The target is an excisionase-family DNA binding domain-containing protein from Paenibacillaceae.

Target sequence: MINTNQGQIIKRNMLTFTEAWEDVFEKSISKDKLYAEVRSGRIPHTKIGSKIIFRRDTLEAWFQQQENVNHRVE

Starting nanobody, numbered sequentially along the chain: QVQLVESGGGLVQAEGSLRLSCLVSGDTSSYRSMGWYRQAPGKQREFVARIYRDGSTFYADSVRGRFTISKDNSKKTLYLQMGSLQPEDTAVYYCRLGLSSRYWGQGTQVTVSS

Here is the predicted structure of the unmutated complex.
Amino acid sequence: MINTNQGQIIKRNMLTFTEAWEDVFEKSISKDKLYAEVRSGRIPHTKIGSKIIFRRDTLEAWFQQQENVNHRVE
Amino acid sequence: QVQLVESGGGLVQAEGSLRLSCLVSGDTSSYRSMGWYRQAPGKQREFVARIYRDGSTFYADSVRGRFTISKDNSKKTLYLQMGSLQPEDTAVYYCRLGLSSRYWGQGTQVTVSS
């Protein structure tokens, strides 16, 4: 009976800029482009000092909202 | 090129359980995750759960602890085990390839009666 039954590893909700770029944006745009979009206020984020911090749940919701708007136009 | 087909929805009493399946065909090698979403009447579609290629997962707060996402690579099937169901979980459930792909399933209805 004793075996290492590994439960699912749950990803962290709080993301650094690079983590979001890799895990959420899947490197589909450059880091420079992502940074520009964040500075323009187009992508939900927060700051701790000068550090950009994302929440994975907020980005998931944001993608859905953006796609619903763009899908309706198409 | 990619097709996703959900199944397993139905009518269930509150506190009951259901397991949804999503059969995936086609080449998925360029995508790092798959997810489940749901849309209740009159609401926008919302994220439910995601499983990544390495087996790690992430859940919406409203389902954490009650739902479990999993996959079986040999059967090319994504699962959502739903427990402790409540009427608020009533929705059409969709599986999706990746975070931003256009590849969705047709949806499967889950209805939880009180």

All structures and outcomes here are computed predictions, and none has been confirmed by experiment.

## Design 1: T57S and Y59I

With T57S and Y59I, both in the binder's CDR2, predicted binding is essentially unchanged. Serine keeps the backbone hydrogen bonds that T57 makes with target I9 and K11, as expected of bonds that need no particular side chain. Isoleucine loses the hydrogen bond from Y59 to target Q8, but S57 forms its own, which may compensate. The starting design remains the parent sequence.

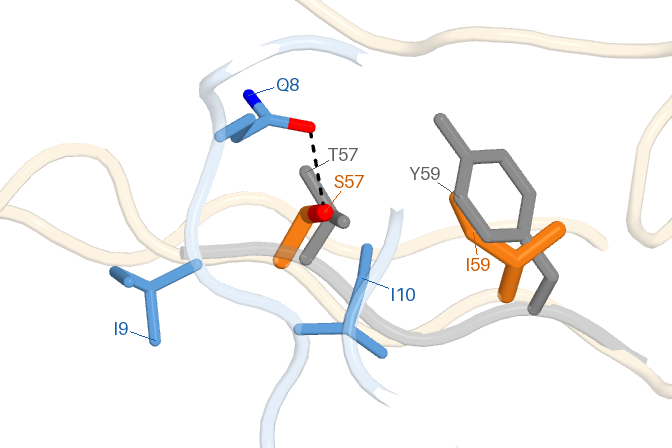
T57S and Y59I beside target Q8, I9 and I10, with old side chains in gray, new ones in orange and target residues in blue. The close-ups each come from a single predicted structure, whose polar contacts are dashed; a bond that most other predictions lack is treated as absent in the text.

## Design 2: Y52Q

The CDR2 edit Y52Q makes the modelled interaction much weaker. In the parent sequence, Y52 lies against target K11 and hydrogen-bonds to target R56. Glutamine can form hydrogen bonds too, but it is shorter and has no ring to rest against a lysine's hydrocarbon stem. The variant cannot be placed reliably on the target, and the edit is dropped.

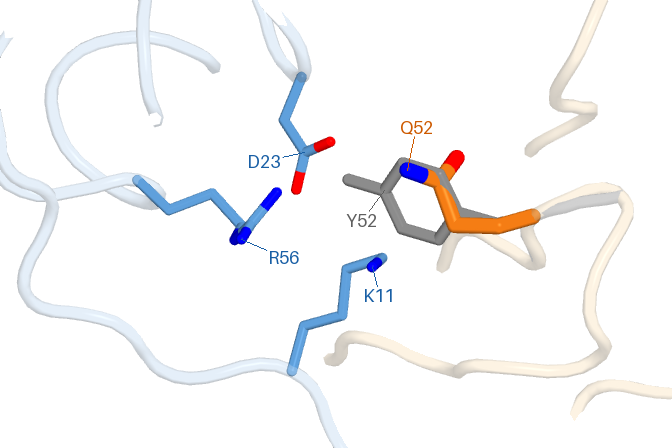
Y52Q overlaid on the parent's pose, near target K11, D23 and R56.

## Design 3: Y52R

Y52R, at the same position, greatly reduces predicted binding. Arginine has ample reach, but it would bring a positive charge between the target's positive K11 and R56. With no trustworthy pose, repulsion is only a possible addition to the cost of losing tyrosine. Y52 stays.

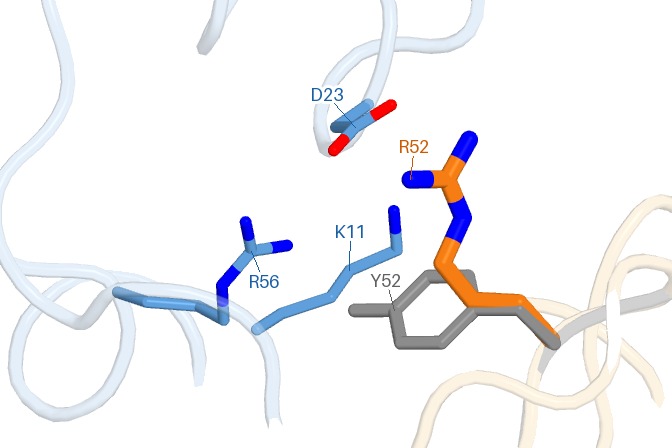
Y52R overlaid on the parent's pose, near target K11, D23 and R56.

## Design 4: R50M and F58G

When R50M and F58G are combined in CDR2, the modelled interface deteriorates sharply. R50 normally forms a salt bridge with target E60, while F58 covers target N13, R56 and D57. Methionine has no charge and glycine no side chain, so neither can take over. The pose becomes uncertain, the blame cannot be divided, and both edits are discarded.

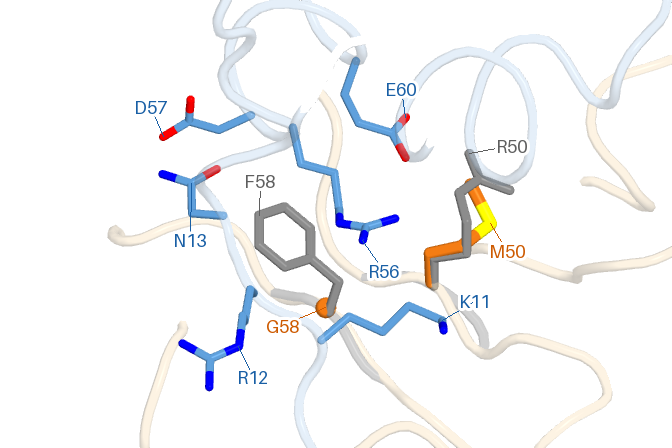
R50M and F58G overlaid on the parent's pose, with target N13, R56, D57 and E60.

## Design 5: Y59F and S100T

Pairing Y59F in CDR2 with S100T in CDR3 makes the modelled interaction stronger. Without its hydroxyl, residue 59 gives up the hydrogen bond to target Q8 and only grazes target N5. T100 sits against target F63 as serine did, and its extra methyl group may fit that aromatic ring better. Elsewhere, binder T68 meets target Q6, while binder R32 comes near the like-charged target K27. Neither edit can be credited alone, and both enter the parent sequence.

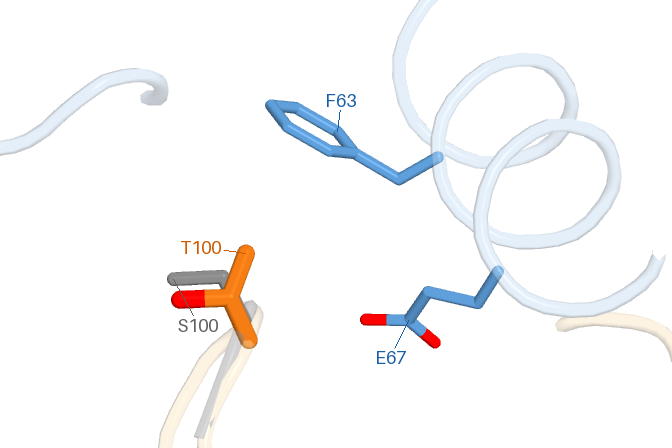
S100T beside target F63 and E67.

## Design 6: S56Y

Predicted binding is reduced by S56Y in CDR2. The small serine nestles against target I9 and K11 and hydrogen-bonds to the latter. Tyrosine instead reaches target N13 and R56, and the pose shifts. Binder R32 gains a salt bridge with target D23 but loses its bond to the backbone of target E22, and binder Y37 leaves target Q64. The ring seems too bulky for the original arrangement, so S56 is retained.

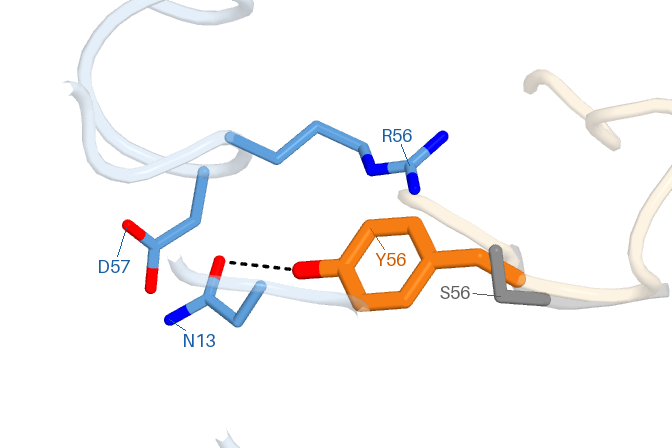
S56Y with the old binder overlaid on the new pose, near target N13, R56 and D57.

## Design 7: F58Y

F58Y adds a hydroxyl in CDR2, and the modelled interaction gets weaker. The ring still lies against target R56 and D57 and now hydrogen-bonds to target N13, while binder R32 loses touch with target E26. These contacts do not clearly explain the result, though a new hydrogen bond need not repay the cost of stripping water from a polar group. The parent sequence keeps F58.

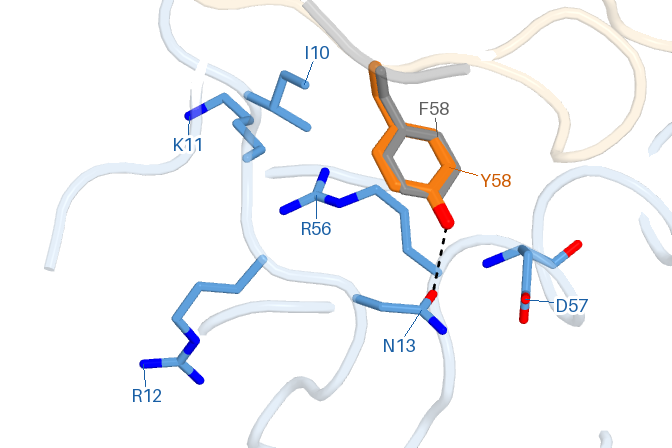
F58Y among target K11, N13, R56 and D57.

## Design 8: Y52L

With Y52L in CDR2, the modelled interface deteriorates severely. Leucine offers a nonpolar surface for target K11, but it is not flat and cannot hydrogen-bond to target R56. No dependable pose emerges, suggesting that hydrophobicity alone does not replace tyrosine. The edit is set aside.

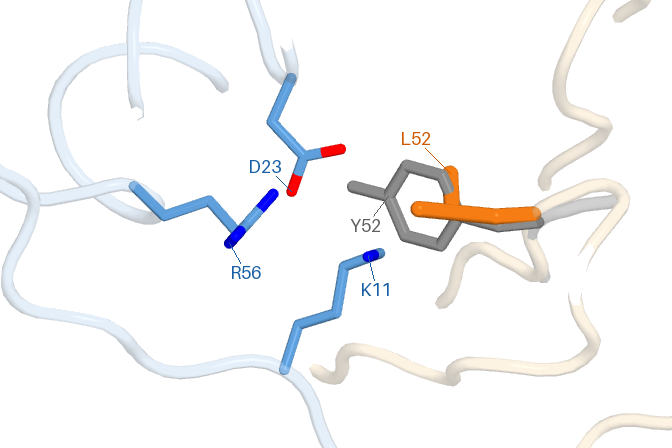
Y52L overlaid on the parent's pose, near target K11, D23 and R56.

## Design 9: T57A and R102S

T57A in CDR2 and R102S in CDR3 together improve predicted binding. Alanine keeps the contact with target Q8 and the backbone pairing with target I9 and K11, losing threonine's additional bond to the I9 backbone. Nearby, binder G55 gains a backbone hydrogen bond to target Q8 and binder F59 settles against target I10, although the S56 bond to target K11 and the T68 contact with target Q6 disappear. The smaller residue may let CDR2 sit more snugly. Position 102 has no lasting target contact before or after. Both edits are carried forward.

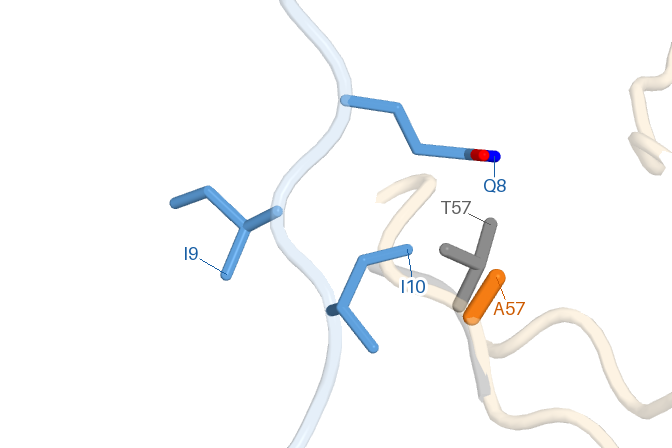
T57A beside target Q8, I9 and I10.

## Design 10: T100G

The modelled interaction weakens with T100G in CDR3. Threonine rests against target F63, whereas glycine loses that contact and only brushes target E67. Binder D61 also approaches target D57, another negative charge. The F63 ring probably needs a side chain to cover it, and glycine may loosen the loop as well. T100 stays.

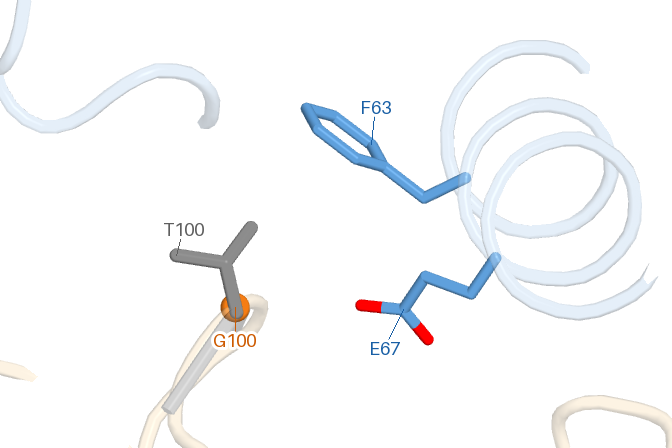
T100G near target F63 and E67.

## Design 11: Y52G

Y52G in CDR2 leaves predicted binding far below that of the parent sequence. Removing the side chain takes away both the surface for target K11 and the hydrogen-bonding partner for target R56. The complex has no reliable arrangement, and the edit is not kept.

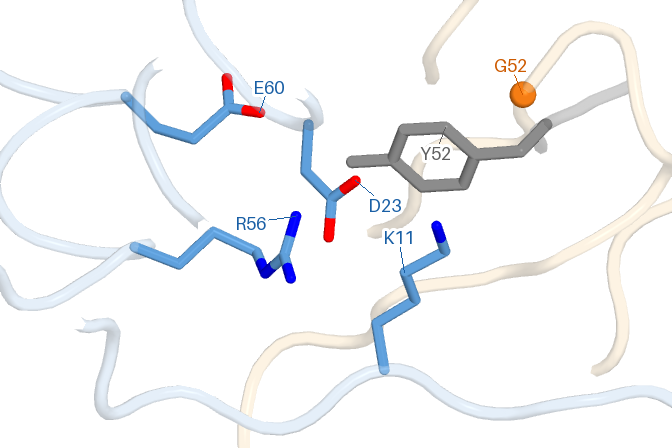
Y52G near target K11, D23, R56 and E60.

## Design 12: F58R and R96V

Under F58R in CDR2 and R96V in CDR3, the modelled interaction becomes far weaker. F58 spans target K11, N13, R56 and D57, so arginine would place a positive charge near basic residues as well as an acidic one. Valine cannot maintain the salt bridge from R96 to target E67. Either edit could account for the unresolved pose, and neither is adopted.

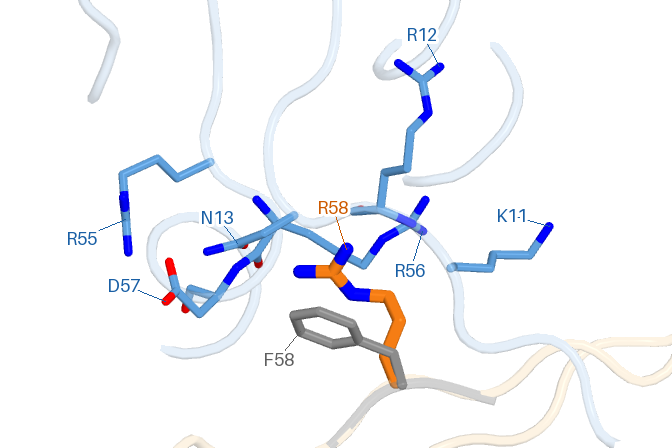
F58R overlaid on the parent's pose, among target K11, N13, R56 and D57.

## Design 13: R32G and L99Y

R32G in CDR1 and L99Y in CDR3 leave predicted binding about the same. Glycine trades arginine's bond to the target E22 backbone and its contact with target E26 for a backbone hydrogen bond to E26. Tyrosine keeps leucine's contacts with target V24 and F63 and extends to target E60. Binder Y52 also meets target D23, while binder D61 nears the like-charged target D57. Gains and losses may cancel, and the parent sequence stands.

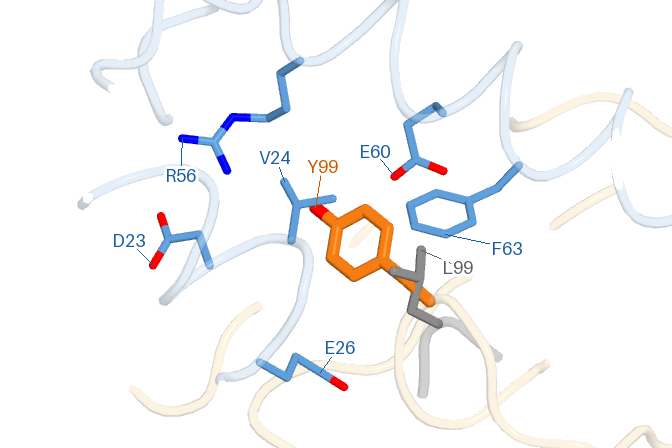
L99Y among target V24, E26, E60 and F63.

## Design 14: Y52H

The CDR2 edit Y52H causes a large deterioration of the modelled interface. Histidine still lies against target K11, but the hydrogen bond to target R56 is gone. Taken with the other replacements here, this suggests that the site needs tyrosine's combination of a flat ring and a far-reaching hydroxyl. Y52 is retained.

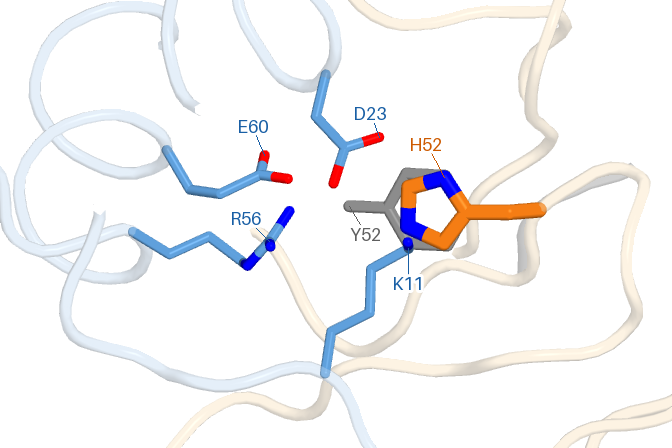
Y52H near target K11, D23, R56 and E60.

## Design 15: S102R

Restoring the original CDR3 arginine with S102R leaves predicted binding effectively unchanged. Neither residue makes a steady contact with the target. This reversal separates the edits of design 9 and points to T57A as the source of that gain. The parent sequence keeps S102.

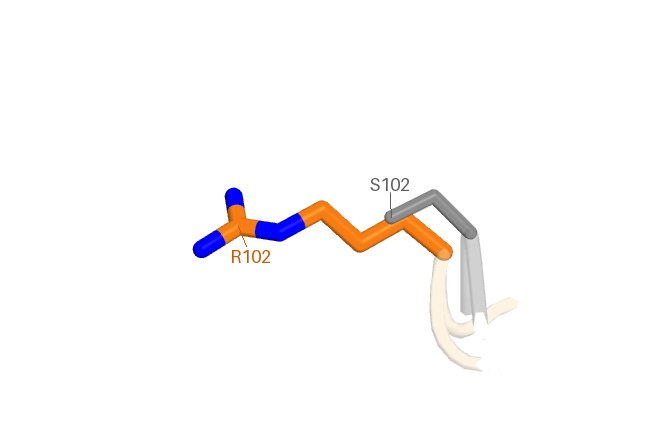
S102R, with no target residue close enough to be drawn.

## Design 16: L99I

With L99I in CDR3, the modelled interface improves. Isoleucine preserves the nonpolar contacts with target V24 and F63, and it also touches target E26 and forms a backbone hydrogen bond with it. Binder R32 moves from target E26 to lie against target E22 and form a salt bridge with target D23, which binder Y52 now touches too. Isoleucine branches closer to the backbone than leucine, which may hold the loop in a better-fitting shape. This design becomes the parent sequence.

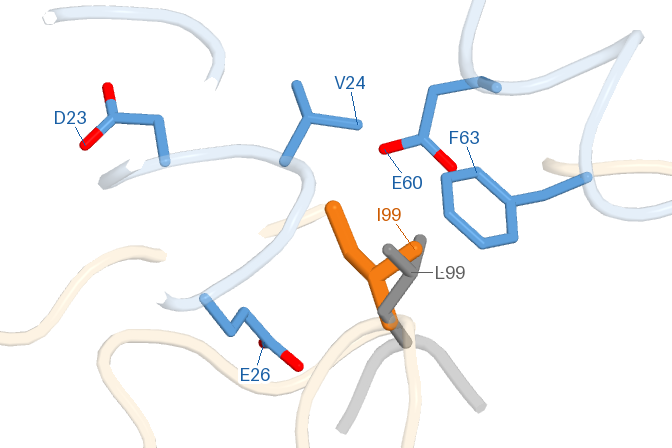
L99I among target D23, V24, E26, E60 and F63.

## Design 17: G55L and R96D

Predicted binding falls steeply with G55L in CDR2 and R96D in CDR3. Leucine keeps the backbone hydrogen bond to target Q8. Aspartate, however, loses the salt bridge with the equally negative target E67 and merely skims target Q64. Binder R32 and Y52 also leave target D23, and new contacts, such as a backbone bond from binder F67 to target N5, do not compensate. Losing the positive charge is a plausible cause, though G55L is not tested alone. Both edits are dropped.

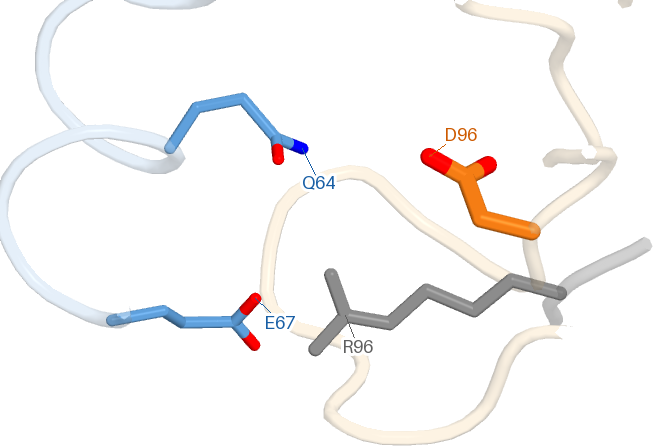
R96D near target Q64 and E67.

## Design 18: A57T and T100R

A57T in CDR2 together with T100R in CDR3 makes the modelled interaction much weaker. T57 keeps the backbone pairing with target I9 and K11, but binder G55 loses its bond to target Q8 and binder F58 leaves target K11. In the parent sequence, T100 fits against target F25 and F63 and hydrogen-bonds to target E26 through both backbone and side chain. Arginine keeps F63 and the backbone bond and reaches target S28, but gives up the rest. The salt bridge from binder R45 to target E67 also disappears. Reversing T57A and introducing a long side chain may both contribute, and neither edit is kept.

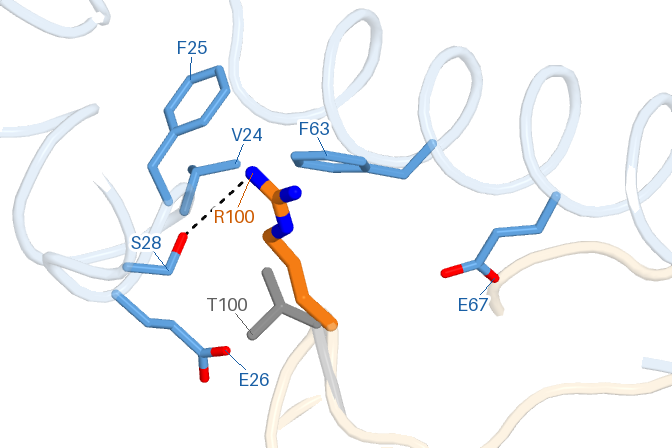
T100R among target F25, E26, S28, F63 and E67.

## What the target wants from a binder

The best design overall is design 16, which carries T57A, Y59F, L99I, S100T and R102S. Its predicted binding is greatly improved over the start, and its interface is modelled with confidence.

Final sequence: QVQLVESGGGLVQAEGSLRLSCLVSGDTSSYRSMGWYRQAPGKQREFVARIYRDGSAFFADSVRGRFTISKDNSKKTLYLQMGSLQPEDTAVYYCRLGITSSYWGQGTQVTVSS

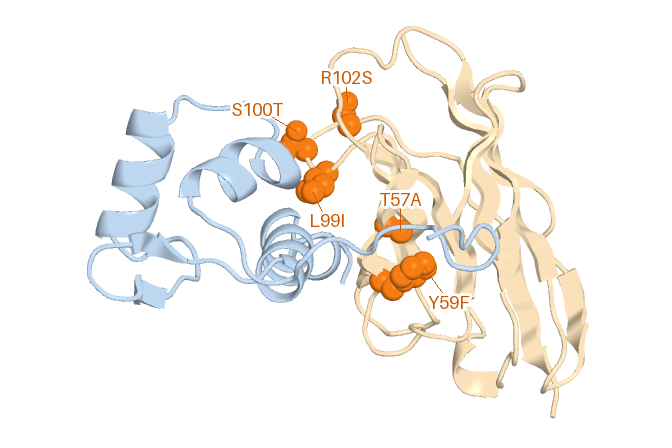
The final complex, with the target in pale blue, the binder in pale orange and side chains that differ from the start as orange spheres.

The predictions favor a CDR2 that pairs its backbone with target I9 and K11, with small residues at binder positions 56 and 57. Beside these, they favor tyrosine at binder 52, against target K11 and R56, and phenylalanine at binder 58, where even an added hydroxyl is unfavorable. In CDR3, the compact, branched I99 and T100 suit the nonpolar patch of target V24, F25 and F63 while bonding to target E26.

Binder R32, R45, R50 and R96 meet the target's acidic D23, E60 and E67. The predictions support keeping R50 and R96, although each is only replaced alongside another edit. R32 appears more negotiable, and binder position 102 matters little. The changes to avoid are replacing Y52 or F58, adding bulk at 56, stripping the side chain from 100, and probably placing a negative charge opposite target E67.